The target is a WXG100 family type VII secretion target from Chloroflexota.

Target sequence: MPVSRFDYDAMLVIARRIEQYSAELEAYLEQVQASARGLEARCRSPFVEALQVRSGEWIQGGQELARSLKALGSDLARIVEAQRAAEEREGARFAQLPE

Starting antibody Fv, each chain numbered sequentially: VH: EVQLVESGGGLIQPGGSLRLSCAASGFTFSEYAMSWVRQAPGKGLEWVSVIFPLGITSYADSVKGRFTISRDNSKNTLYLQMSSLRAEDTAVYYCARGFAFSFEYWGQGTMVTVSS VL: DIQMTQSPFTLSASVGDRVTITCRASQSIGNDLNWYQQKPGKAPKLLIYAVTRLQSGVPSRFSGSESGTDFTLTISSLQPEDFATYYCQQHKGLKATFGQGTKVEIK

This is the structural model for those sequences.
């Protein structure tokens, strides 16, 4: 894959967008959790209790996914910044070569 | 050239309603979370609300139940419907774009004054 | 609710000074911390996001760091254009909270 300044900037935008997706997933899971609490407050039955257990498991899995997306975005940003810095050091070394 | 232009501010009585608009240009509006952030005269910044690309919203506790954020992607416009306005809602209201809560671009703000 | 306690409230400094501004979160916020600069009559400008990441176009004299729930913005050598008010902002979860602000004034 070719390397350029535009590629680094575009990859940083992608990394930050992944972090935004993580935030939106977290927001959605909080809405689901709030709806489940609202149902429990109005209705106490074996069915609602079973639904609470199931939704809790689903929310926990979704929260793990959100954390993984955030970590992926952070890792990508770190890699891109390290690659940009390495390219910058290589350029500086060539400019200092004796002639 | 990202541009955000707020409008719809003005003087309103307590208990009144007002709708703010933010016209967006220079980027793909539908792909970004958008927020309202306000600043009372001589005071600090206060985040008000966010709307994400898929329409999920969140609100500061101080405005929950009174303000509604929305967006119209076909018009590249963000809205804030404010109701049951109080004196403490007096502020400059900024439209902000960012990646969730990292606000990279801001409009110039529109002033809302709630006074009897 | 997560509260951000920013200090100092006001800071007097001269051009060339090293300036340090601190925010303390009332609980752990991970790396969900940004810094903004605001000049009178202007909208805020993002300086740093994710504690340490410099926003594009922001001079390298600005830096951010953390220790536990304490977060620090440092200006290594204050310039005339740096006299402004600075805000920290946490965004853990789905809500954002700004600190009260630190006004950096010319001495």
């Amino acid at each position: 894959m070719p390397v350029s300044r535009f590629d680094y900037d575009a990859m940083l935008v992608i990394a930050r967008r992944i972090e935004q997706y993580s935030a939106e997933l977290e927001a959605y899971l909080e809405q689901v959790q709030a709806s489940a609490r609202g149902l429990e407050a109005r209705c106490r039955s074996p069915f609602v209790e079973a639904l609470q257990v199931r939704s809790g498991e689903w929310i926990q899995g979704g929260q793990e996914l959100a954390r993984s997306l955030k970590a992926l975005g952070s890792d990508l940003a770190r890699i891109v910044e390290a690659q940009r810095a390495a390219e910058e050091r290589e350029g500086a070394r060539f400019a200092q070569l004796p002639e | 050239e990202v541009q955000l232009v707020e409008s719809g501010g003005g003087l309103i009585q307590p208990g009144g309603s007002l709708r703010l608009s933010c016209a967006a240009s220079g980027f793909t509006f539908s792909e970004y979370a958008m927020s309202w952030v306000r600043q009372a005269p001589g005071k600090g910044l206060e985040w008000v609300s966010v709307i994400f690309p898929l329409g999920i919203t969140s609100y500061a506790d101080s405005v929950k139940g009174r303000f509604t954020i929305s967006r119209d992607n076909s018009k590249n416009t963000l809205y804030l419907q404010m109701s049951s306005l109080r004196a403490e809602d007096t502020a400059v209201y900024y439209c902000a774009r960012g990646f969730a809560f990292s606000f990279e671009y801001w409009g110039q703000g529109t002033m809302v004054t709630v006074s009897s | 609710d997560i509260q951000m306690t920013q200090s100092p409230f006001t800071l007097s400094a001269s051009v060339g000074d090293r300036v340090t501004i601190t925010c303390r979160a009332s609980q752990s916020i991970g790396n969900d911390l940004n810094w903004y600069q605001q000049k009178p009559g202007k909208a805020p400008k993002l300086l740093i996001y994710a504690v340490t990441r410099l926003q594009s176009g922001v001079p390298s004299r600005f830096s951010g760091s953390e220790s536990g729930t304490d977060f620090t913005l440092t200006i290594s050598s204050l310039q005339p254009e740096d006299f402004a008010t600075y805000y920290c902002q946490q965004h853990k979860g789905l809500k954002a909270t700004f600190g009260q602000g630190t006004k950096v004034e010319i001495k």

All structures and changes in binding described here come from computation, not measurement.

With tyrosine in place of heavy Phe52 and tryptophan in place of light Ala50, is predicted binding better, worse or the same as for the starting baseline?

Prediction: Better. In CDR-H2, Tyr52 lies against target Ala23 and Glu24, as phenylalanine did. In CDR-L2, where alanine made no steady contact, Trp50 covers target Ala15, Arg16, Glu19 and Ala77 and hydrogen-bonds to Glu19. Its broad ring plausibly explains the gain, though neither change is tested alone. Both enter the baseline.

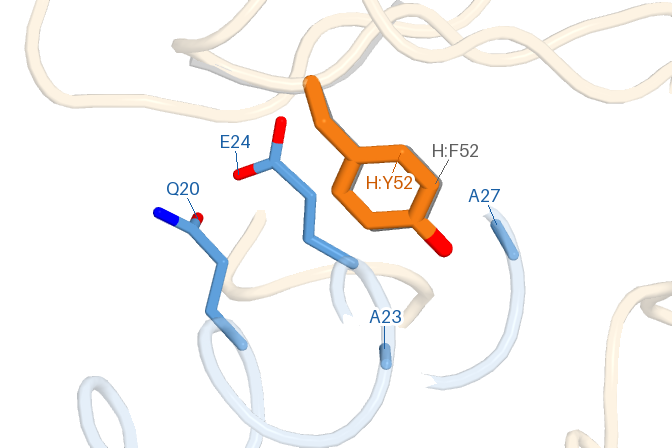
Tyrosine in place of heavy Phe52 near target Ala23 and Glu24, with the old side chain gray, the new orange and target residues blue. In every panel, a dashed line is a polar contact in that particular model; some don't hold up in repeat predictions, and the text doesn't count them.

Would glutamate in place of heavy Tyr52, isoleucine in place of heavy Thr57 and asparagine in place of heavy Phe99 likely compromise the binder's hold?

Prediction: Yes, severely. No reliable pose emerges. Tyr52 loses its ring and turns acidic beside target Glu24, and CDR-H3 loses the ring that covered target Val13, Arg16 and Arg17. Either could matter, as could replacing Thr57, which had a backbone hydrogen bond with target Gln31. The baseline stays.

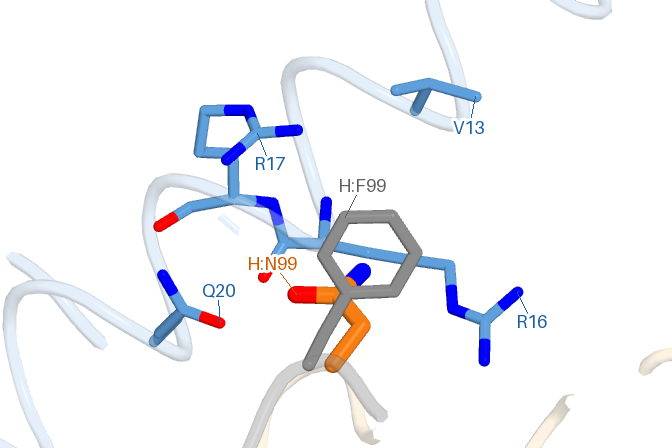
Asparagine in place of heavy Phe99, laid onto the earlier pose, near target Val13, Arg16 and Arg17.

Does leucine in place of light Arg53 leave predicted affinity intact?

Prediction: It actually increases, and Leu53 joins the baseline. Both residues rest against target Ala77 and Glu81, so the benefit may be indirect. Neighboring light Trp50 now also reaches target Gly73 and Ser74, while light His91 takes over its hydrogen bond to target Glu19.

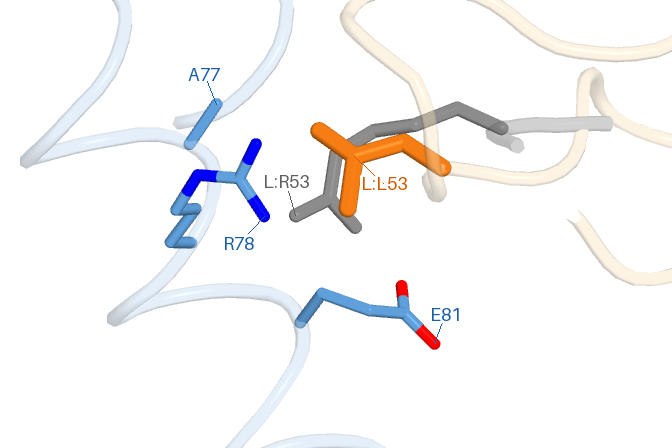
Leucine in place of light Arg53, near target Ala77, Arg78 and Glu81.

Do aspartate in place of heavy Ser102 and aspartate in place of light Thr52 favor binding or disfavor it?

Prediction: Neither, it seems. The old residues only grazed the target, whereas Asp102 forms a salt bridge with target Arg16 and Asp52 with target Arg78. The cost of stripping water from these charges may offset their attraction. Neither is kept.

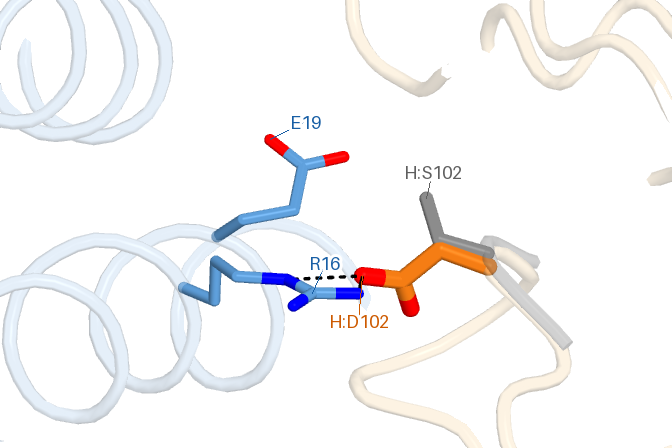
Aspartate in place of heavy Ser102, near target Arg16 and Glu19.

Is binding tighter or looser with aspartate in place of heavy Glu31, serine in place of heavy Ala33 and tyrosine in place of light Lys92?

Prediction: Neither, really. In CDR-H1, the shorter Asp31 loses the salt bridge to target Arg17 but retains backbone hydrogen bonds with Arg17 and Gln20. Ser33 meets target Gln20 as alanine did, and Tyr92, like lysine, only skims the target. The baseline stands.

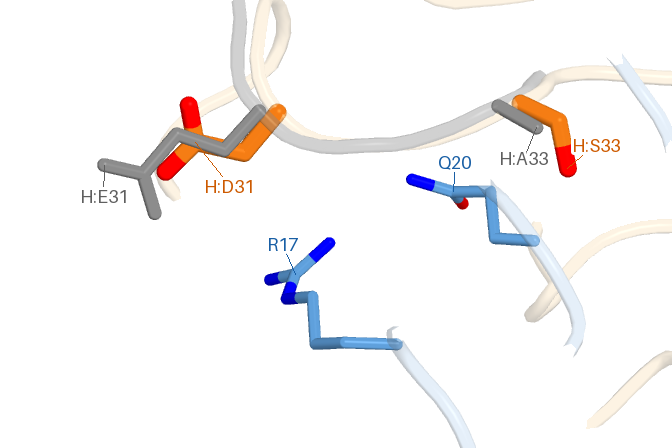
Aspartate in place of heavy Glu31 and serine in place of heavy Ala33, near target Arg17 and Gln20.

Is a variant with lysine in place of heavy Ser58 and phenylalanine in place of light Leu94 better, worse or the same for binding?

Prediction: About the same. Where serine had no steady contact, Lys58 forms salt bridges with target Glu26 and Glu30. In CDR-L3, leucine touched target Glu26, Ala27 and Glu30; Phe94 keeps Glu26 and turns toward Ser22, Ala23, Ala66, Arg67 and Lys70. The broader contact brings no clear gain, so neither is adopted.

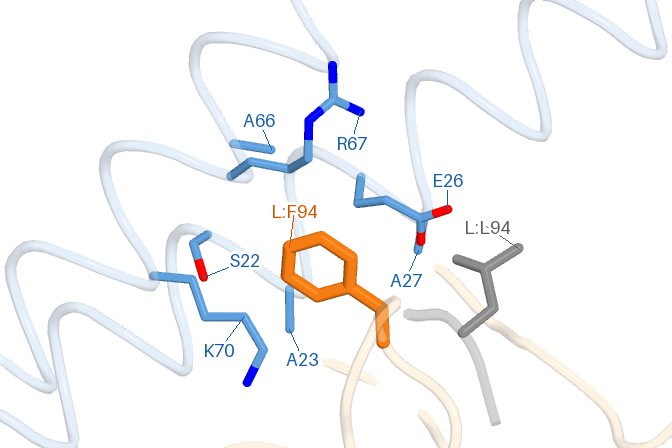
Phenylalanine in place of light Leu94, near target Ala23, Glu26, Ala66 and Lys70.

Would tryptophan in place of heavy Glu31, arginine in place of heavy Gly55 and histidine in place of light Leu94 likely weaken the hold?

Prediction: Unlikely; it probably stays the same. Trp31 gives up the salt bridge to target Arg17 but preserves the backbone bonds, again suggesting that this side chain matters little. Arg55, like glycine, scarcely reaches target Glu24. His94 sits roughly where leucine did and hydrogen-bonds to target Glu30. None is retained.

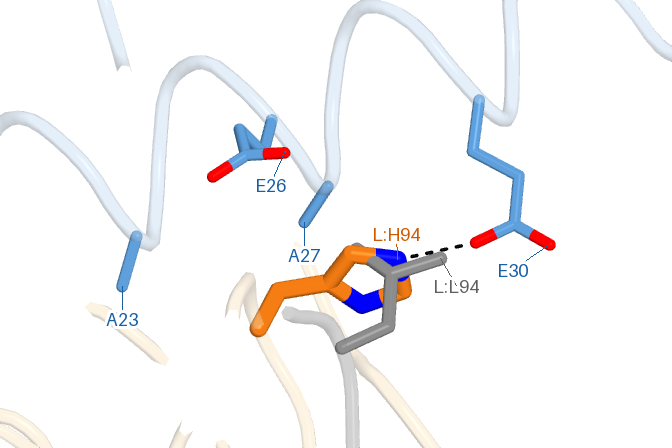
Histidine in place of light Leu94, near target Ala23, Glu26, Ala27 and Glu30.

Does affinity stay intact with leucine in place of heavy Tyr52, aspartate in place of heavy Glu104 and phenylalanine in place of light Leu53?

Prediction: No, it drops sharply. Leu52 keeps contact with target Glu24 but loses Ala23. Asp104, apparently too short, loses the salt bridge to target Arg16. Phe53 adds contact with target Leu12. The losses probably outweigh that addition, though their shares are unknown. The baseline stays.

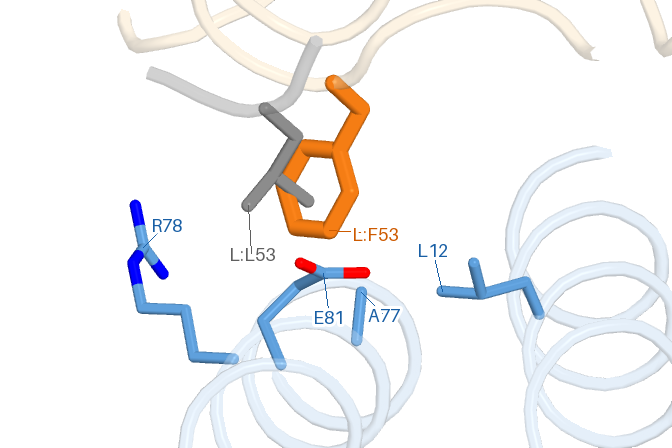
Phenylalanine in place of light Leu53, near target Leu12, Ala77 and Glu81.

Does phenylalanine in place of light Leu94, by itself, favor or disfavor binding?

Prediction: Neither. The ring again reaches target Ala66, Arg67 and Lys70, but leucine's contacts with Ala27 and Glu30 go, as does the hydrogen bond from light Asn31 to target Ser74. This looks like an even trade, and Leu94 remains.

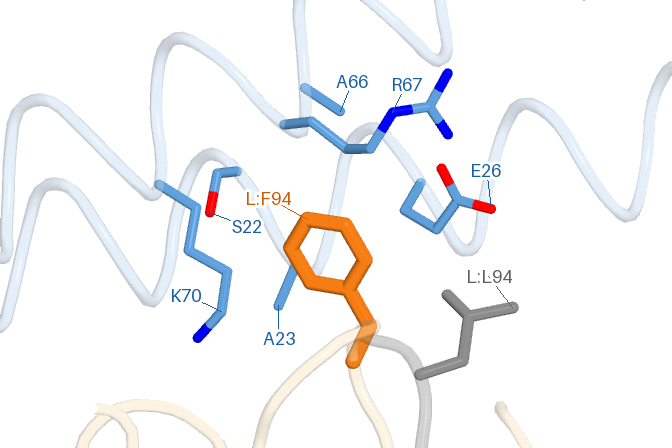
Phenylalanine in place of light Leu94, with the old binder laid onto the new pose, near target Ala66, Arg67 and Lys70.

Tighter or looser binding with only aspartate in place of light Thr52?

Prediction: Neither, really. The faint contact with target Arg78 becomes a salt bridge, while light Trp50 loses target Ala15 and light His91 its bond to target Glu19. These shifts may cancel. Thr52 stays.

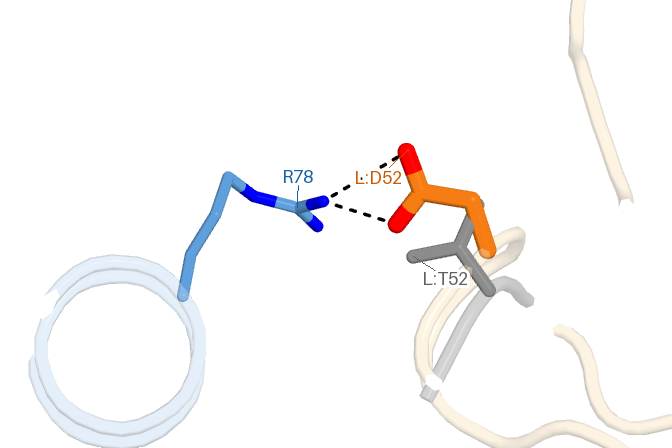
Aspartate in place of light Thr52, beside target Arg78.

With glycine in place of heavy Leu54 and glutamate in place of heavy Ile56, is binding better, worse or the same?

Prediction: Far worse, with no dependable pose. Leu54 lay against target Glu24, and Ile56 against Glu24, Ala27 and Tyr28. Removing that nonpolar cover while bringing an acid near Glu24 probably disrupts the CDR-H2 fit. Both changes are dropped.

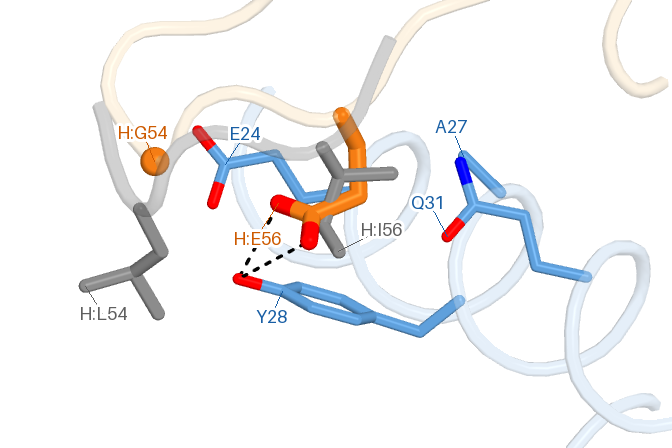
Glycine in place of heavy Leu54 and glutamate in place of heavy Ile56, near target Glu24, Ala27 and Tyr28.

Would serine in place of heavy Ala33, alone, likely compromise the hold?

Prediction: Unlikely; it probably stays the same. Both small residues nestle against target Gln20 and share a backbone hydrogen bond with it, which needs no hydroxyl. Ala33 remains.

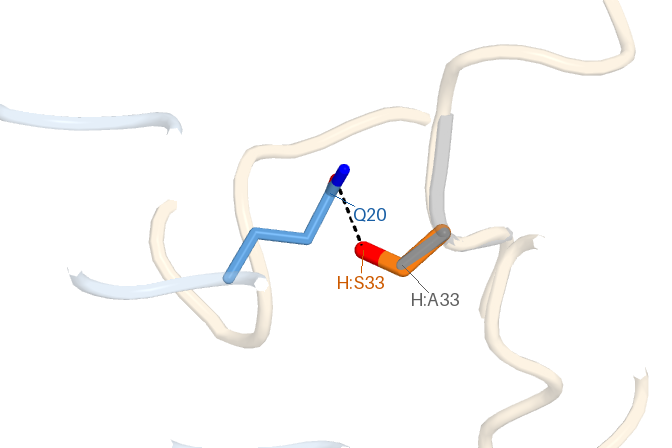
Serine in place of heavy Ala33, beside target Gln20.

Does tyrosine in place of heavy Thr57 leave affinity intact?

Prediction: Yes. The backbone hydrogen bond with target Gln31 disappears and the ring only brushes Ala27 and Gln31, so that bond seems dispensable. The baseline keeps Thr57.

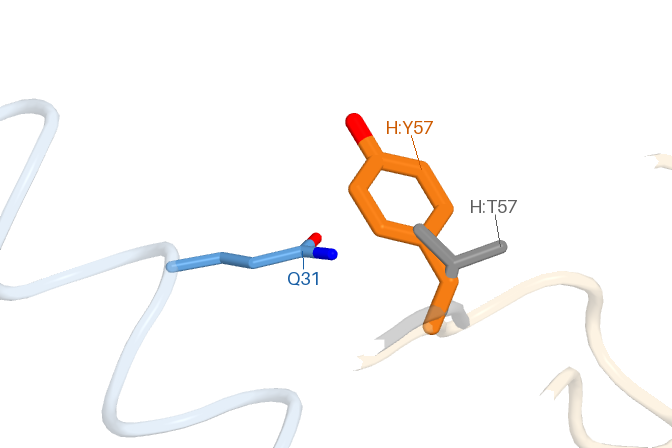
Tyrosine in place of heavy Thr57, beside target Gln31.

Do serine in place of heavy Ala33 and phenylalanine in place of light Leu94 together favor or disfavor binding?

Prediction: Neither, it seems. Ser33 now adds a side-chain hydrogen bond to target Gln20, and Phe94 repeats its shift toward target Ala66, Arg67 and Lys70. Neutral separately, they are neutral together, and are not kept.

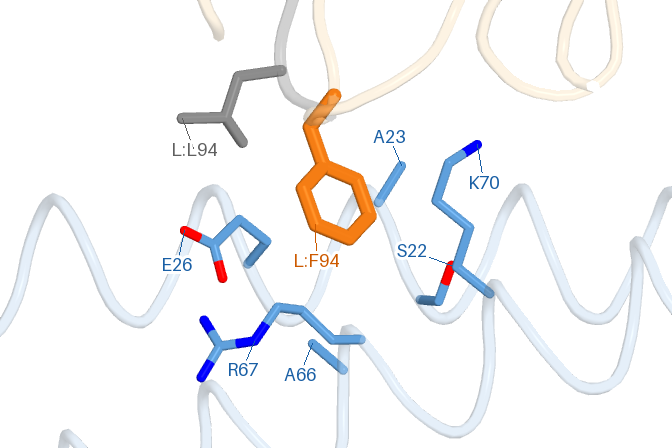
Phenylalanine in place of light Leu94, with the old binder laid onto the new pose, near target Ser22, Glu26 and Lys70.

Tighter or looser binding with threonine in place of heavy Ile56?

Prediction: Neither, really. Threonine, branched like isoleucine, preserves the contacts with target Glu24, Ala27 and Tyr28 and adds hydrogen bonding to Glu24. A neutral polar group seems tolerable here, but Ile56 stays.

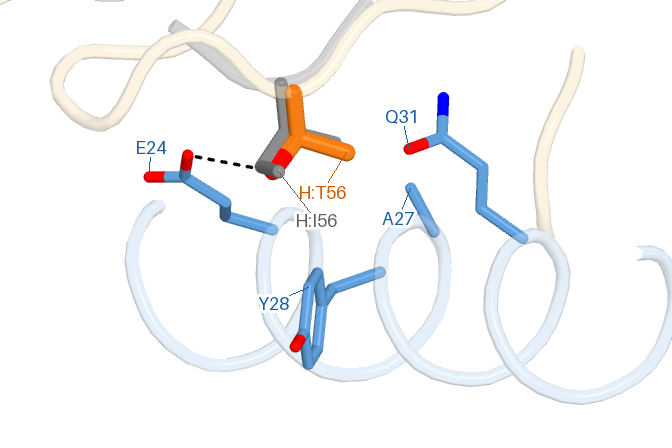
Threonine in place of heavy Ile56, near target Glu24, Ala27 and Tyr28.

Is binding better, worse or the same with lysine in place of heavy Ser58, aspartate in place of heavy Ser102 and phenylalanine in place of light Leu94?

Prediction: Better. Replacing serines that made little or no contact, Lys58 pairs with target Glu26 and Glu30, and Asp102 with target Arg16. Phe94 reaches target Ala66, Arg67 and Lys70, and light Trp50 regains its hydrogen bond to target Glu19. Each change appeared earlier in a neutral variant, so small benefits may be adding up. All enter the baseline.

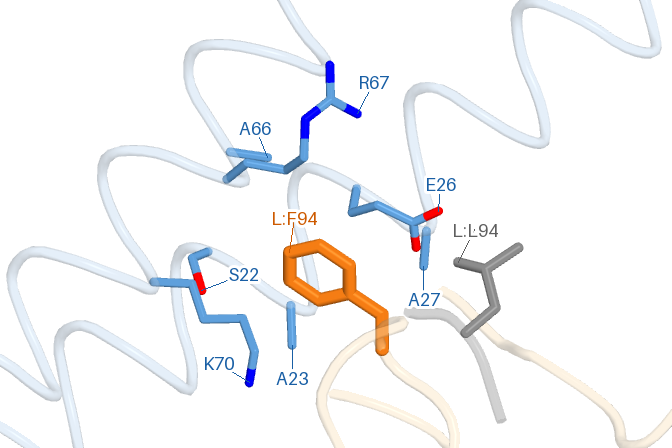
Phenylalanine in place of light Leu94, near target Ala23, Glu26, Arg67 and Lys70.

Would arginine in place of heavy Tyr32, glutamate in place of heavy Phe99 and glutamine in place of light Asn31 likely compromise the hold?

Prediction: Yes, likely. Where tyrosine rested against target Arg17, Arg32 brings a like charge. Glu99 bridges to Arg17 but loses target Val13, and heavy Glu31 loses its own bridge. Gln31 adds a hydrogen bond to the existing contact with target Arg78. Repulsion and the missing rings probably dominate. The baseline stands.

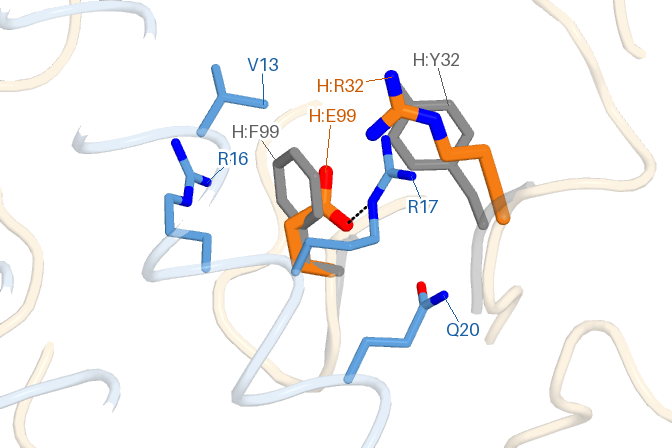
Arginine in place of heavy Tyr32 and glutamate in place of heavy Phe99, near target Val13, Arg16 and Arg17.

Is affinity intact with asparagine in place of heavy Ala100, tyrosine in place of heavy Glu104 and aspartate in place of light Asn31?

Prediction: No, it drops. Asn100 leans on target Glu19, which alanine only grazed, and Asp31 forms a salt bridge with target Arg78. Tyr104, however, loses steady contact with the target, including the Arg16 salt bridge. That loss is a plausible cause, since both variants that replace Glu104 fare worse. None is kept.

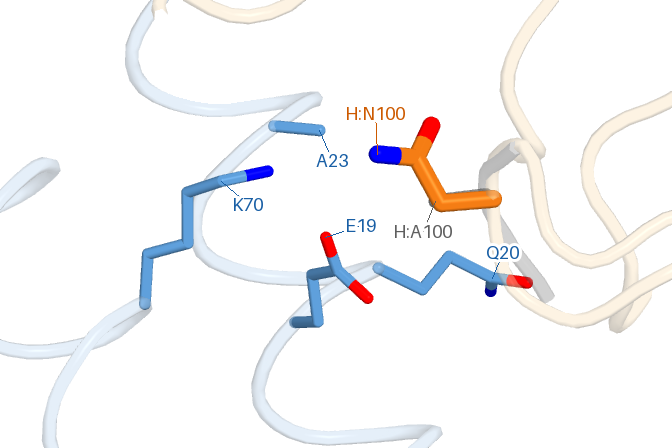
Asparagine in place of heavy Ala100, near target Glu19, Gln20 and Ala23.

The best design carries heavy Tyr52, Lys58 and Asp102 with light Trp50, Leu53 and Phe94, and is predicted to bind far better than the start.

Final sequence: VH: EVQLVESGGGLIQPGGSLRLSCAASGFTFSEYAMSWVRQAPGKGLEWVSVIYPLGITKYADSVKGRFTISRDNSKNTLYLQMSSLRAEDTAVYYCARGFAFDFEYWGQGTMVTVSS VL: DIQMTQSPFTLSASVGDRVTITCRASQSIGNDLNWYQQKPGKAPKLLIYWVTLLQSGVPSRFSGSESGTDFTLTISSLQPEDFATYYCQQHKGFKATFGQGTKVEIK

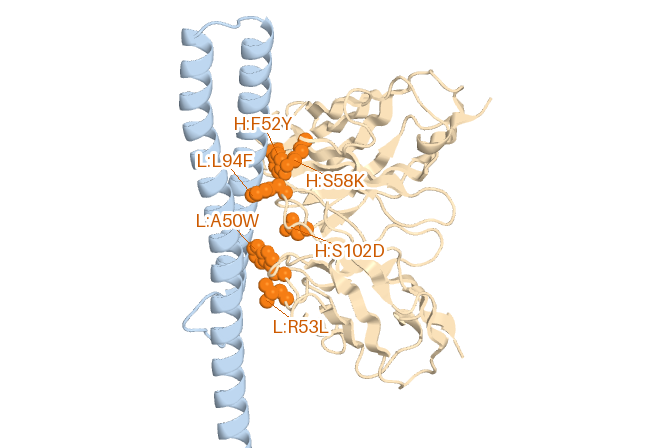
The whole final complex, with the target pale blue, the binder pale orange and side chains that differ from the start as orange spheres.

On this helical surface, the predictions favor aromatic cover: light Trp50 between target Glu19 and Ala77, heavy Tyr52 over Ala23 and Glu24, and heavy Phe99 and Tyr32 at Arg17. They favor leucine over arginine at light 53, and uncharged side chains at heavy 54 and 56 around target Glu24. Charges seem most useful in concert, with heavy Glu104 and Asp102 at target Arg16 and heavy Lys58 at Glu26 and Glu30, accompanied by light Phe94. Heavy 31 and 57 appear tolerant.

The predictions argue against removing those rings, replacing heavy Glu104, or putting like charges beside target Glu24 or Arg17, although these warnings all come from combined changes. An extra salt bridge or hydrogen bond alone need not improve predicted binding.